Mutations in a helical minibinder against acyl carrier protein

The starting design is an 82-residue helical minibinder that rests its first two helices against acyl carrier protein. All structures and outcomes reported here are computed, so the effects are probable but have not been confirmed by experiment.

Target sequence: MSTIEERVKKIIVEQLGVKEDEVVNSASFVDDLGADSLDTVELVMALEEEFDTEIPDEEAEKITTVQAAIDYIEAANK

Starting design: MARRLSREERERRERERDFLIIFRLTLRFVRRYVPEHSRELRRGVFASLSDEERYELLRAYRAKDEERFDEIFEEAYRREFQ

In silico complex, binder last:
């Protein structure tokens, strides 16, 4: 049984090819996890698929850190 | 929000937006039709698009012509992997 946080972090590990211990909540995808702009698009679409939701472009632009991704999905799932 | 941008800066932002739009459309196609795609495959399909195909995708995007997306990508995918 996985929490939303655990599921989001698993997707980040899979999409960005990073280690689980690097995926701390404050980490920036670009600055800390080595993502480029295409990787962030890929990550957002992976989140949409996992949580069966659509993330508007305006909201997707704000998803720049691990915490931002968790926060968005948690808000959308309530 | 009410910021004035130079012509050069507006054009750069527009090119960046168009670039990401095209990539997002590529991902939607590959995810739907190539379930075991790799990062290299999806970026390869994206890179294989001609300037004319990119222009046509942007026109179809503005017109919300989703059937046209699939037509363009099917041809590009076949070219890259067949």
């Amino acid at each position: 049984m996985s929490t939303i946080e655990e599921r989001v972090k698993k997707i980040i590990v899979e999409q960005l090819g990073v280690k689980e211990d690097e995926v701390v909540n404050s980490a920036s995808f670009v600055d800390d996890l080595g993502a480029d702009s295409l990787d962030t698009v890929e990550l957002v679409m992976a989140l949409e698929e996992e949580f069966d939701t659509e993330i508007p472009d305006e909201e997707a632009e704000k998803i720049t850190t691990v915490q931002a991704a968790i926060d968005y999905i948690e808000a959308a799932n309530k | 929000m009410a910021r004035r941008l130079s012509r050069e800066e507006r054009e750069r932002r527009e090119r960046e937006r168009d670039f990401l739009i095209i990539f997002r459309l590529t991902l939607r196609f590959v995810r739907r039709y190539v379930p075991e795609h790799s990062r290299e495959l999806r970026r390869g399909v994206f890179a294989s698009l001609s300037d004319e195909e990119r222009y046509e995708l942007l026109r179809a995007y503005r017109a919300k012509d989703e059937e046209r997306f699939d037509e363009i990508f099917e041809e590009a995918y076949r070219r890259e992997f067949q």

The target's site combines the hydrophobic L38, V41 and M45 with acidic neighbours. From binder helix 1, F23 lies against target L38, V41 and E42, and L27 against V41, E42 and M45. Binder R24, R28 and R31 gather around target M45, with R24 also forming a salt bridge to D57 and R31 to E49. From binder helix 2, R39, R42 and R43 meet the acidic group of target D36, D39 and E42. This design is the first lead, and each variant is made from and compared with the current lead.

1. I21R gives a better predicted binder. The isoleucine, in binder helix 1, has no steady contact with the target, whereas the longer, positively charged arginine forms a salt bridge with target D57. Nearby, binder L20 gains contact with target S37 and binder R24 with V41 and E48, although binder R42 loses its packing against E42. The new charge pair is the likely source of the gain, and this variant becomes the current lead.

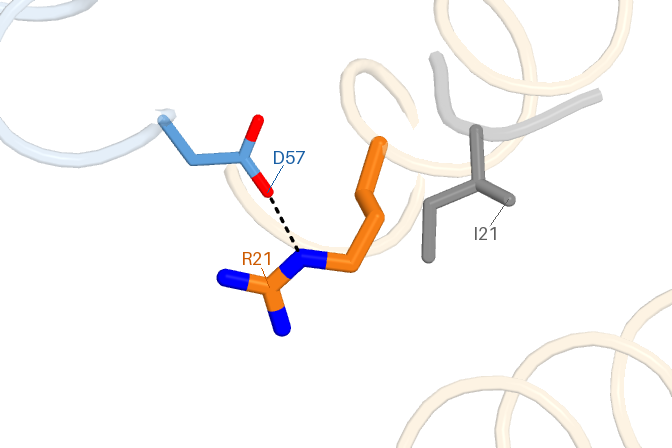
Binder mutation I21R beside target D57, with the old side chain in gray, the new one in orange and the target residue in blue. Dashes in these pictures mark polar contacts in a single prediction; the text follows the consensus of the predictions, so the two can differ.

2. With L27V and R28E together, the modelled interaction stays about the same. The shorter valine keeps target M45 but gives up V41 and E42. Binder R28 only grazes target M45, E48 and I55, and the glutamate brushes M45 alone. Binder R24 shifts from target V41 to M45 and loses its bonds to D57 and the I55 backbone. Neither mutation is carried forward.

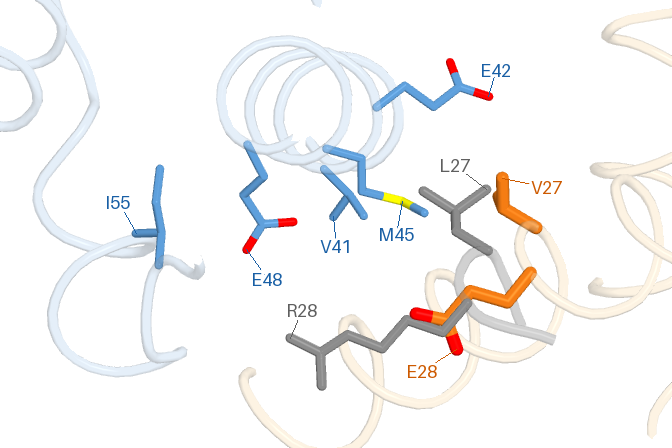
L27V and R28E with target V41, E42, M45, E48 and I55.

3. F23K makes the modelled interaction much weaker. The phenylalanine covers target L38, V41 and E42, and with lysine in its place the binder cannot be positioned reliably. Although the target is acidic, this spot probably needs a broad nonpolar surface more than another positive charge. The lead keeps F23.

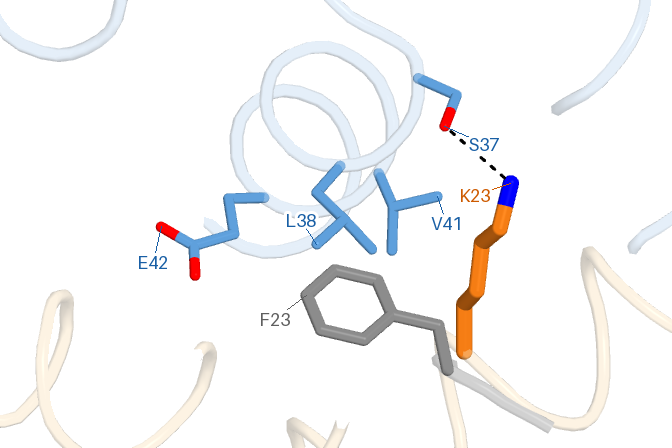
F23K with target S37, L38, V41 and E42.

4. The R13L variant is a poorer predicted binder and is set aside. Neither arginine nor leucine at this helix 1 position has a lasting contact with the target. A hydrogen bond from binder Y61 to target D57 disappears elsewhere, but the contacts do not show how the mutation would cause that.

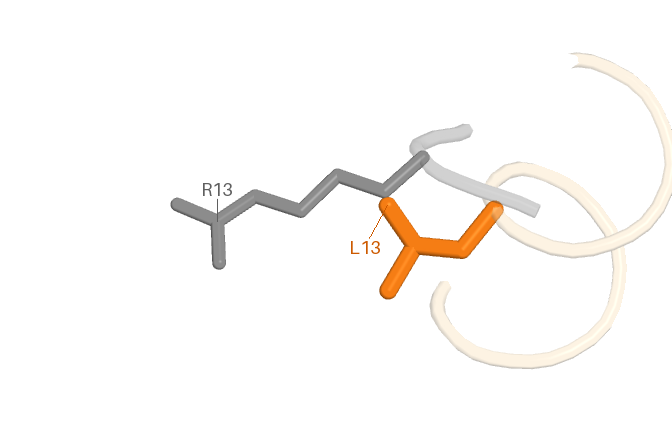
R13L, with no target residue near enough to be drawn.

5. Combining L20H with F23K yields a far poorer predicted binder. In the current lead, L20 rests against target S37 and V41, a helical turn from F23 on L38, V41 and E42. With both made polar, no dependable binding arrangement emerges. F23K alone already causes a large loss, so the effect of the histidine cannot be judged, and both are dropped.

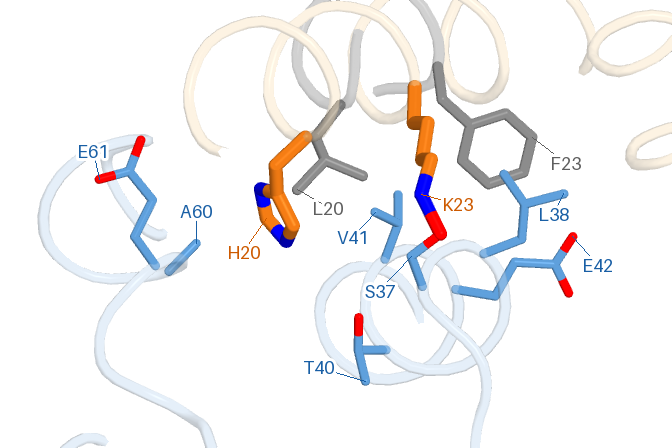
L20H and F23K with target S37, L38, T40, V41, E42, A60 and E61.

6. When L27V is paired with F69Q, the modelled interaction gets much stronger. V27 retains target E42 and M45 while releasing V41, and position 69, in binder helix 4, has no steady target contact before or after. Binder R24 rearranges as in variant 2, and binder R42 regains its packing against target E42. Neither mutation is tested alone, and L27V brought no net gain alongside R28E, so the credit cannot be assigned and the contacts leave the size of the gain unexplained. The current lead now carries I21R, L27V and F69Q.

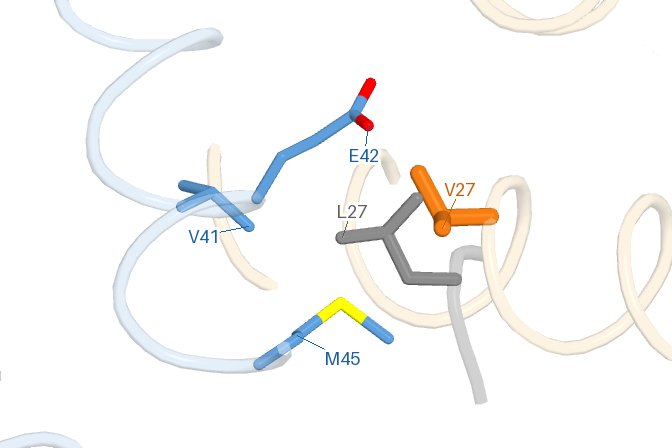
L27V with target V41, E42 and M45.

7. V27K produces a much poorer predicted binder and is not kept. The valine sits against target E42 and M45, while the lysine variant has no trustworthy placement. Lysine might seem a natural partner for E42, but a long, charged side chain probably fits badly into the close packing beside M45.

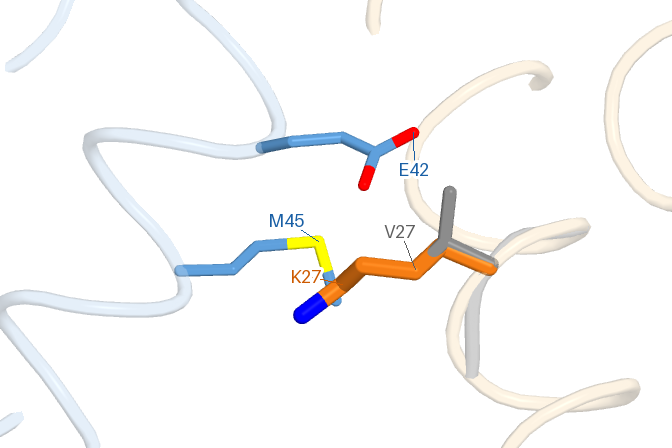
V27K, laid onto the earlier design's pose, with target E42 and M45.

8. L20F and R43E together weaken the modelled interaction greatly. In the current lead, L20 touches target S37 and V41, and R43, in helix 2, forms salt bridges with target D36 and D39 while leaning on L38. The variant's position on the target is uncertain. Repulsion between the glutamate and the aspartates is plausible, as is crowding by the larger ring, and this pair does not separate them. The lead is unchanged.

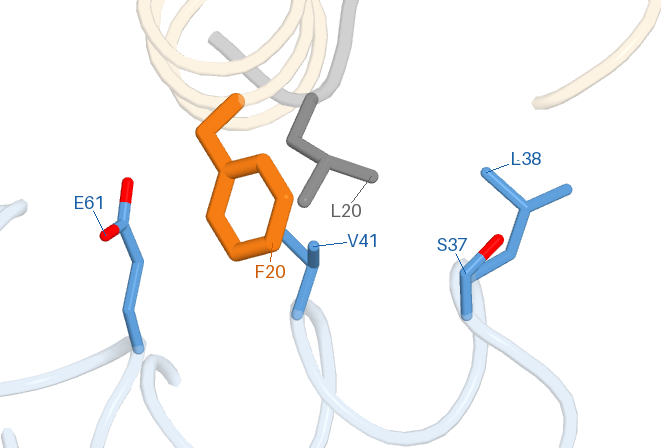
L20F with target S37, L38, V41 and E61.

9. The variant carrying F23K and A47G is a far poorer predicted binder and is discarded. K23 hydrogen-bonds to target S37 and touches L38, but the ring's contacts with V41 and E42 are gone. Binder L20 also leaves target S37 and V41 for D57. Position 47, in binder helix 2, has no steady target contact in either form. Given variant 3, the lysine is probably enough to explain the loss.

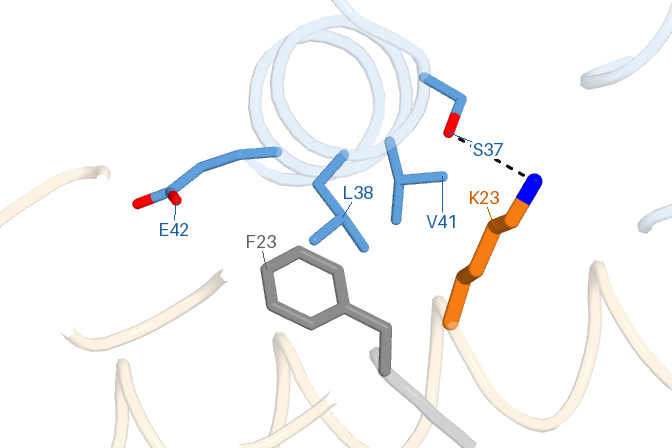
F23K with target S37, L38, V41 and E42.

10. With R43E alone, the modelled interaction gets much weaker. The salt bridges to target D36 and D39 vanish, and the glutamate only skims L38. Binder R24 picks up contacts with target V41, I55 and D57, which do not make up the difference. The likely cause is that a negative charge now faces an acidic patch, which could also account for variant 8. R43 stays in the lead.

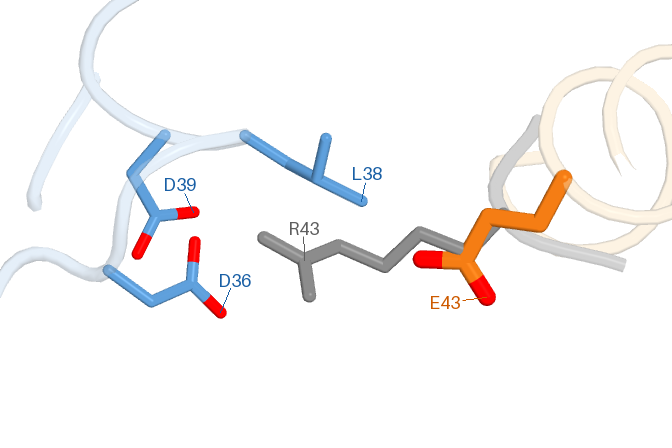
R43E with target D36, L38 and D39.

11. L20R plus F23W results in a much poorer predicted binder. The original side chains together cover target S37, L38, V41 and E42, and the variant finds no well-defined seat there. Tryptophan is aromatic but may be too bulky, and arginine brings a charge next to the nonpolar V41. Either or both could be responsible, and neither is retained.

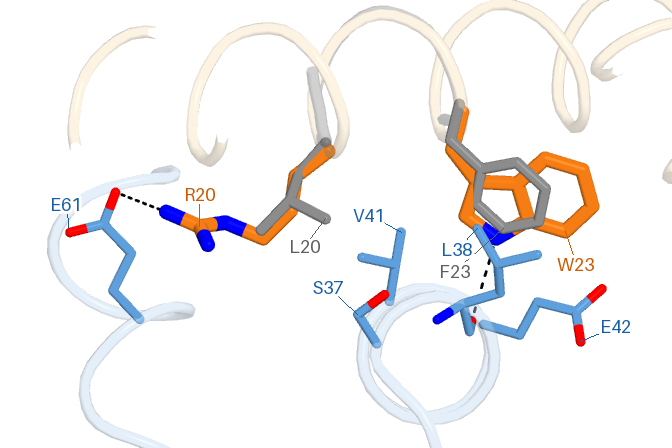
L20R and F23W with target S37, L38, V41, E42 and E61.

12. The modelled interaction is far weaker when L20R accompanies R43E. R20 keeps target V41 but loses S37, and E43 lies against target L38 without the salt bridges to D36 and D39. A new bridge from binder R39 to target D36 does not compensate. Because R43E is so costly by itself, little can be concluded about L20R, and the current lead stands.

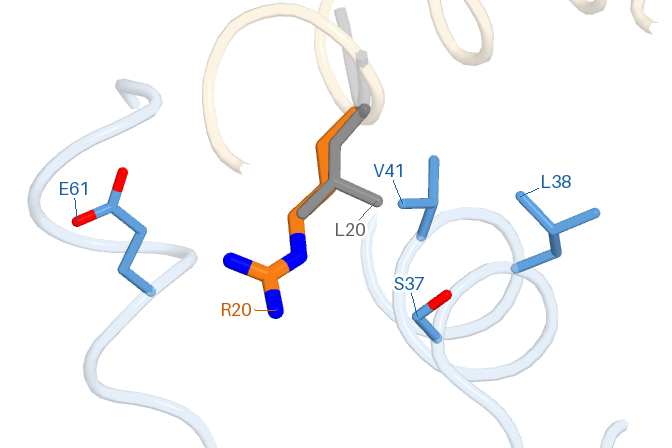
L20R with target S37, L38, V41 and E61.

13. R7P leaves the design neither a better nor a poorer predicted binder. Position 7 makes no steady contact with the target as either residue. Proline often disrupts helices, but it may be tolerated here because it falls near the start of binder helix 1. The mutation is not adopted.

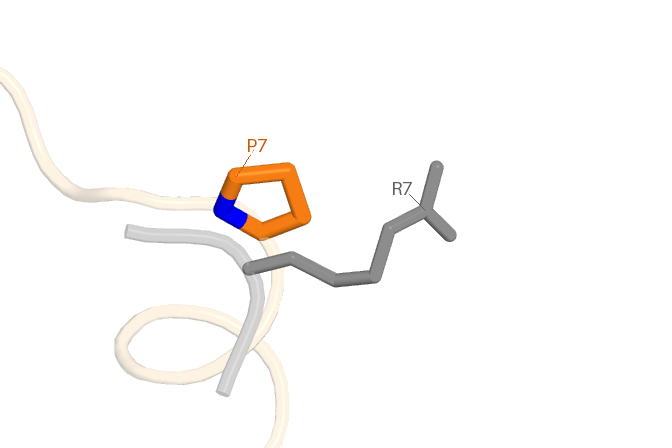
R7P, with no target residue close enough to appear.

14. V27R sharply weakens the modelled interaction. In place of the valine's fit against target E42 and M45, there is no reliable arrangement of the complex. Together with V27K, this suggests that position 27 suits a compact nonpolar side chain and cannot accommodate a long basic one, despite the acidic residues nearby. The lead keeps V27.

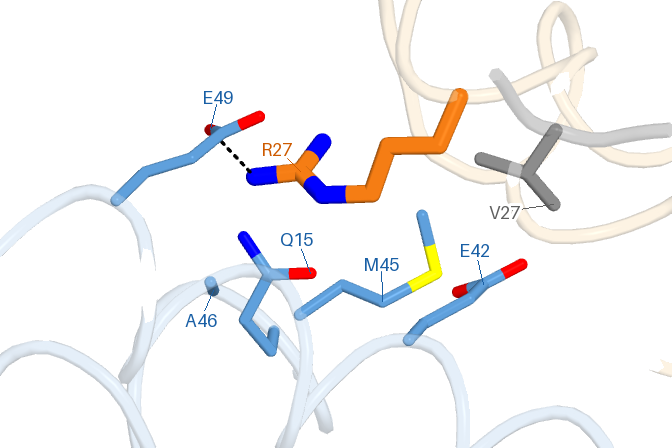
V27R with target Q15, E42, M45, A46 and E49.

15. R21I, which restores the starting residue, gives a far poorer predicted binder. The isoleucine loses the salt bridge to target D57 and makes no steady contact of its own. Binder R24 turns to D57 but abandons target E48, which suggests that both arginines are needed to serve these acids in the current lead. The result agrees with variant 1, and R21 is retained.

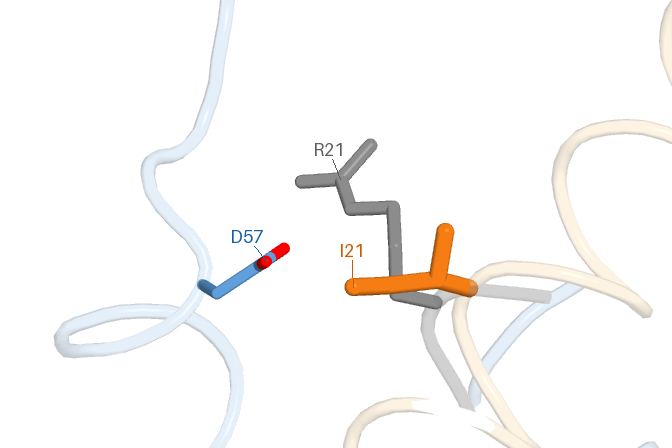
R21I with target D57.

16. With R17Y, the modelled interaction gets weaker. The arginine, in binder helix 1, forms a salt bridge with target E61. The tyrosine hydrogen-bonds to E61 and lies against both it and D57, while binder L20 loses touch with target S37. Charge pairing appears to be worth more at this acidic edge than the packing of a neutral ring. The lead keeps R17.

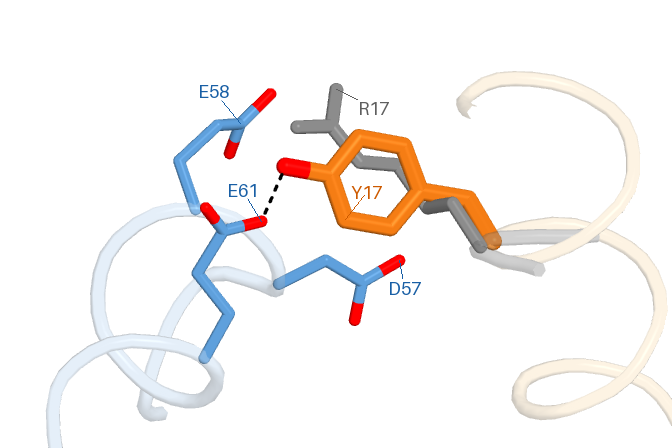
R17Y with target D57, E58 and E61.

17. F23K combined with V30A makes a much poorer predicted binder. K23 again hydrogen-bonds to target S37 and touches L38 while losing V41 and E42, and binder L20 again comes away from S37 and V41. Binder position 30 has no steady target contact as valine or alanine. Contacts gained by binder R24 and V27 do not rescue the variant, which behaves like the others containing F23K and is dropped.

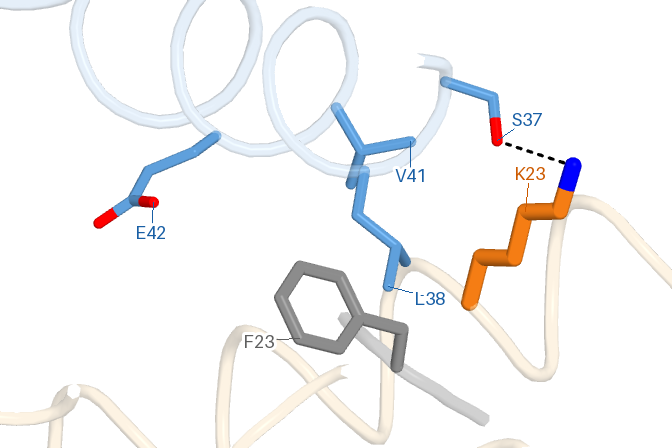
F23K with target S37, L38, V41 and E42.

18. After R28L, the modelled interaction is essentially unchanged. The arginine, in binder helix 1, makes only glancing contact with target M45, and the leucine settles against it more fully. The added packing brings no evident benefit, perhaps because the position is peripheral, and the mutation is not carried forward.

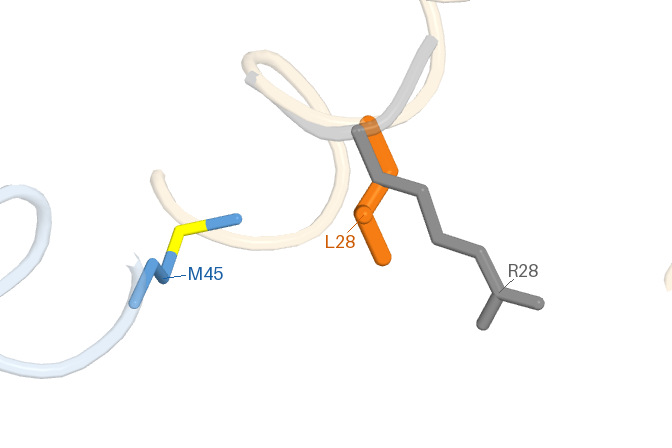
R28L with target M45.

The best design overall is variant 6, which differs from the start by I21R, L27V and F69Q. It is a far better predicted binder than the starting design, and its interface is modelled with confidence.

Final design: MARRLSREERERRERERDFLRIFRLTVRFVRRYVPEHSRELRRGVFASLSDEERYELLRAYRAKDEERQDEIFEEAYRREFQ

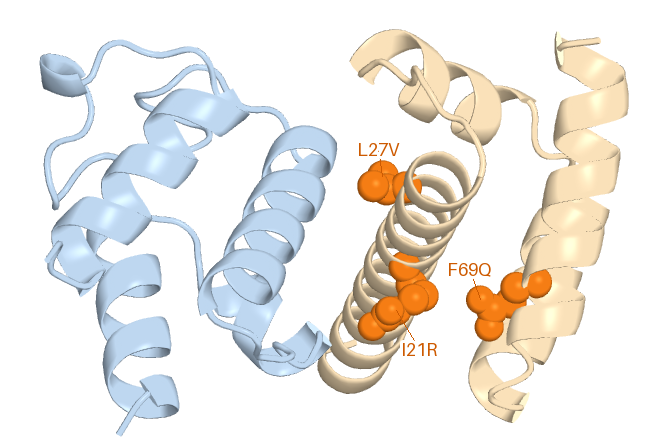
The final complex, with the target in pale blue, the binder in pale orange and the side chains that differ from the start as orange spheres.

Against this target, the predictions favor a nonpolar strip on binder helix 1 flanked by positive charge. L20, F23 and V27 form the strip, covering target S37, L38, V41, E42 and M45. Phenylalanine is favored at 23 and a compact aliphatic residue at 27, although valine is never compared with leucine in isolation. Leucine is the safest choice at 20, where replacements appear only alongside other mutations.

Around the strip, the predictions favor arginines that reach the target's acids: R17 to E61, R21 to D57, and R43 to D36 and D39, each supported by a single mutation. In the final model, binder R24 also pairs with target E48, R39 with D39, and R31 and R42 with E42, while binder F46 rests on target L38, though none of these positions is varied. The changes to avoid are lysine at 23, a long basic residue at 27, an acid at 43, and the loss of arginine at 17 or 21. R13 is also best kept, for reasons the contacts do not reveal. Positive charge is predicted to help along the acidic rim of the site, provided that the side chains over its hydrophobic centre stay nonpolar.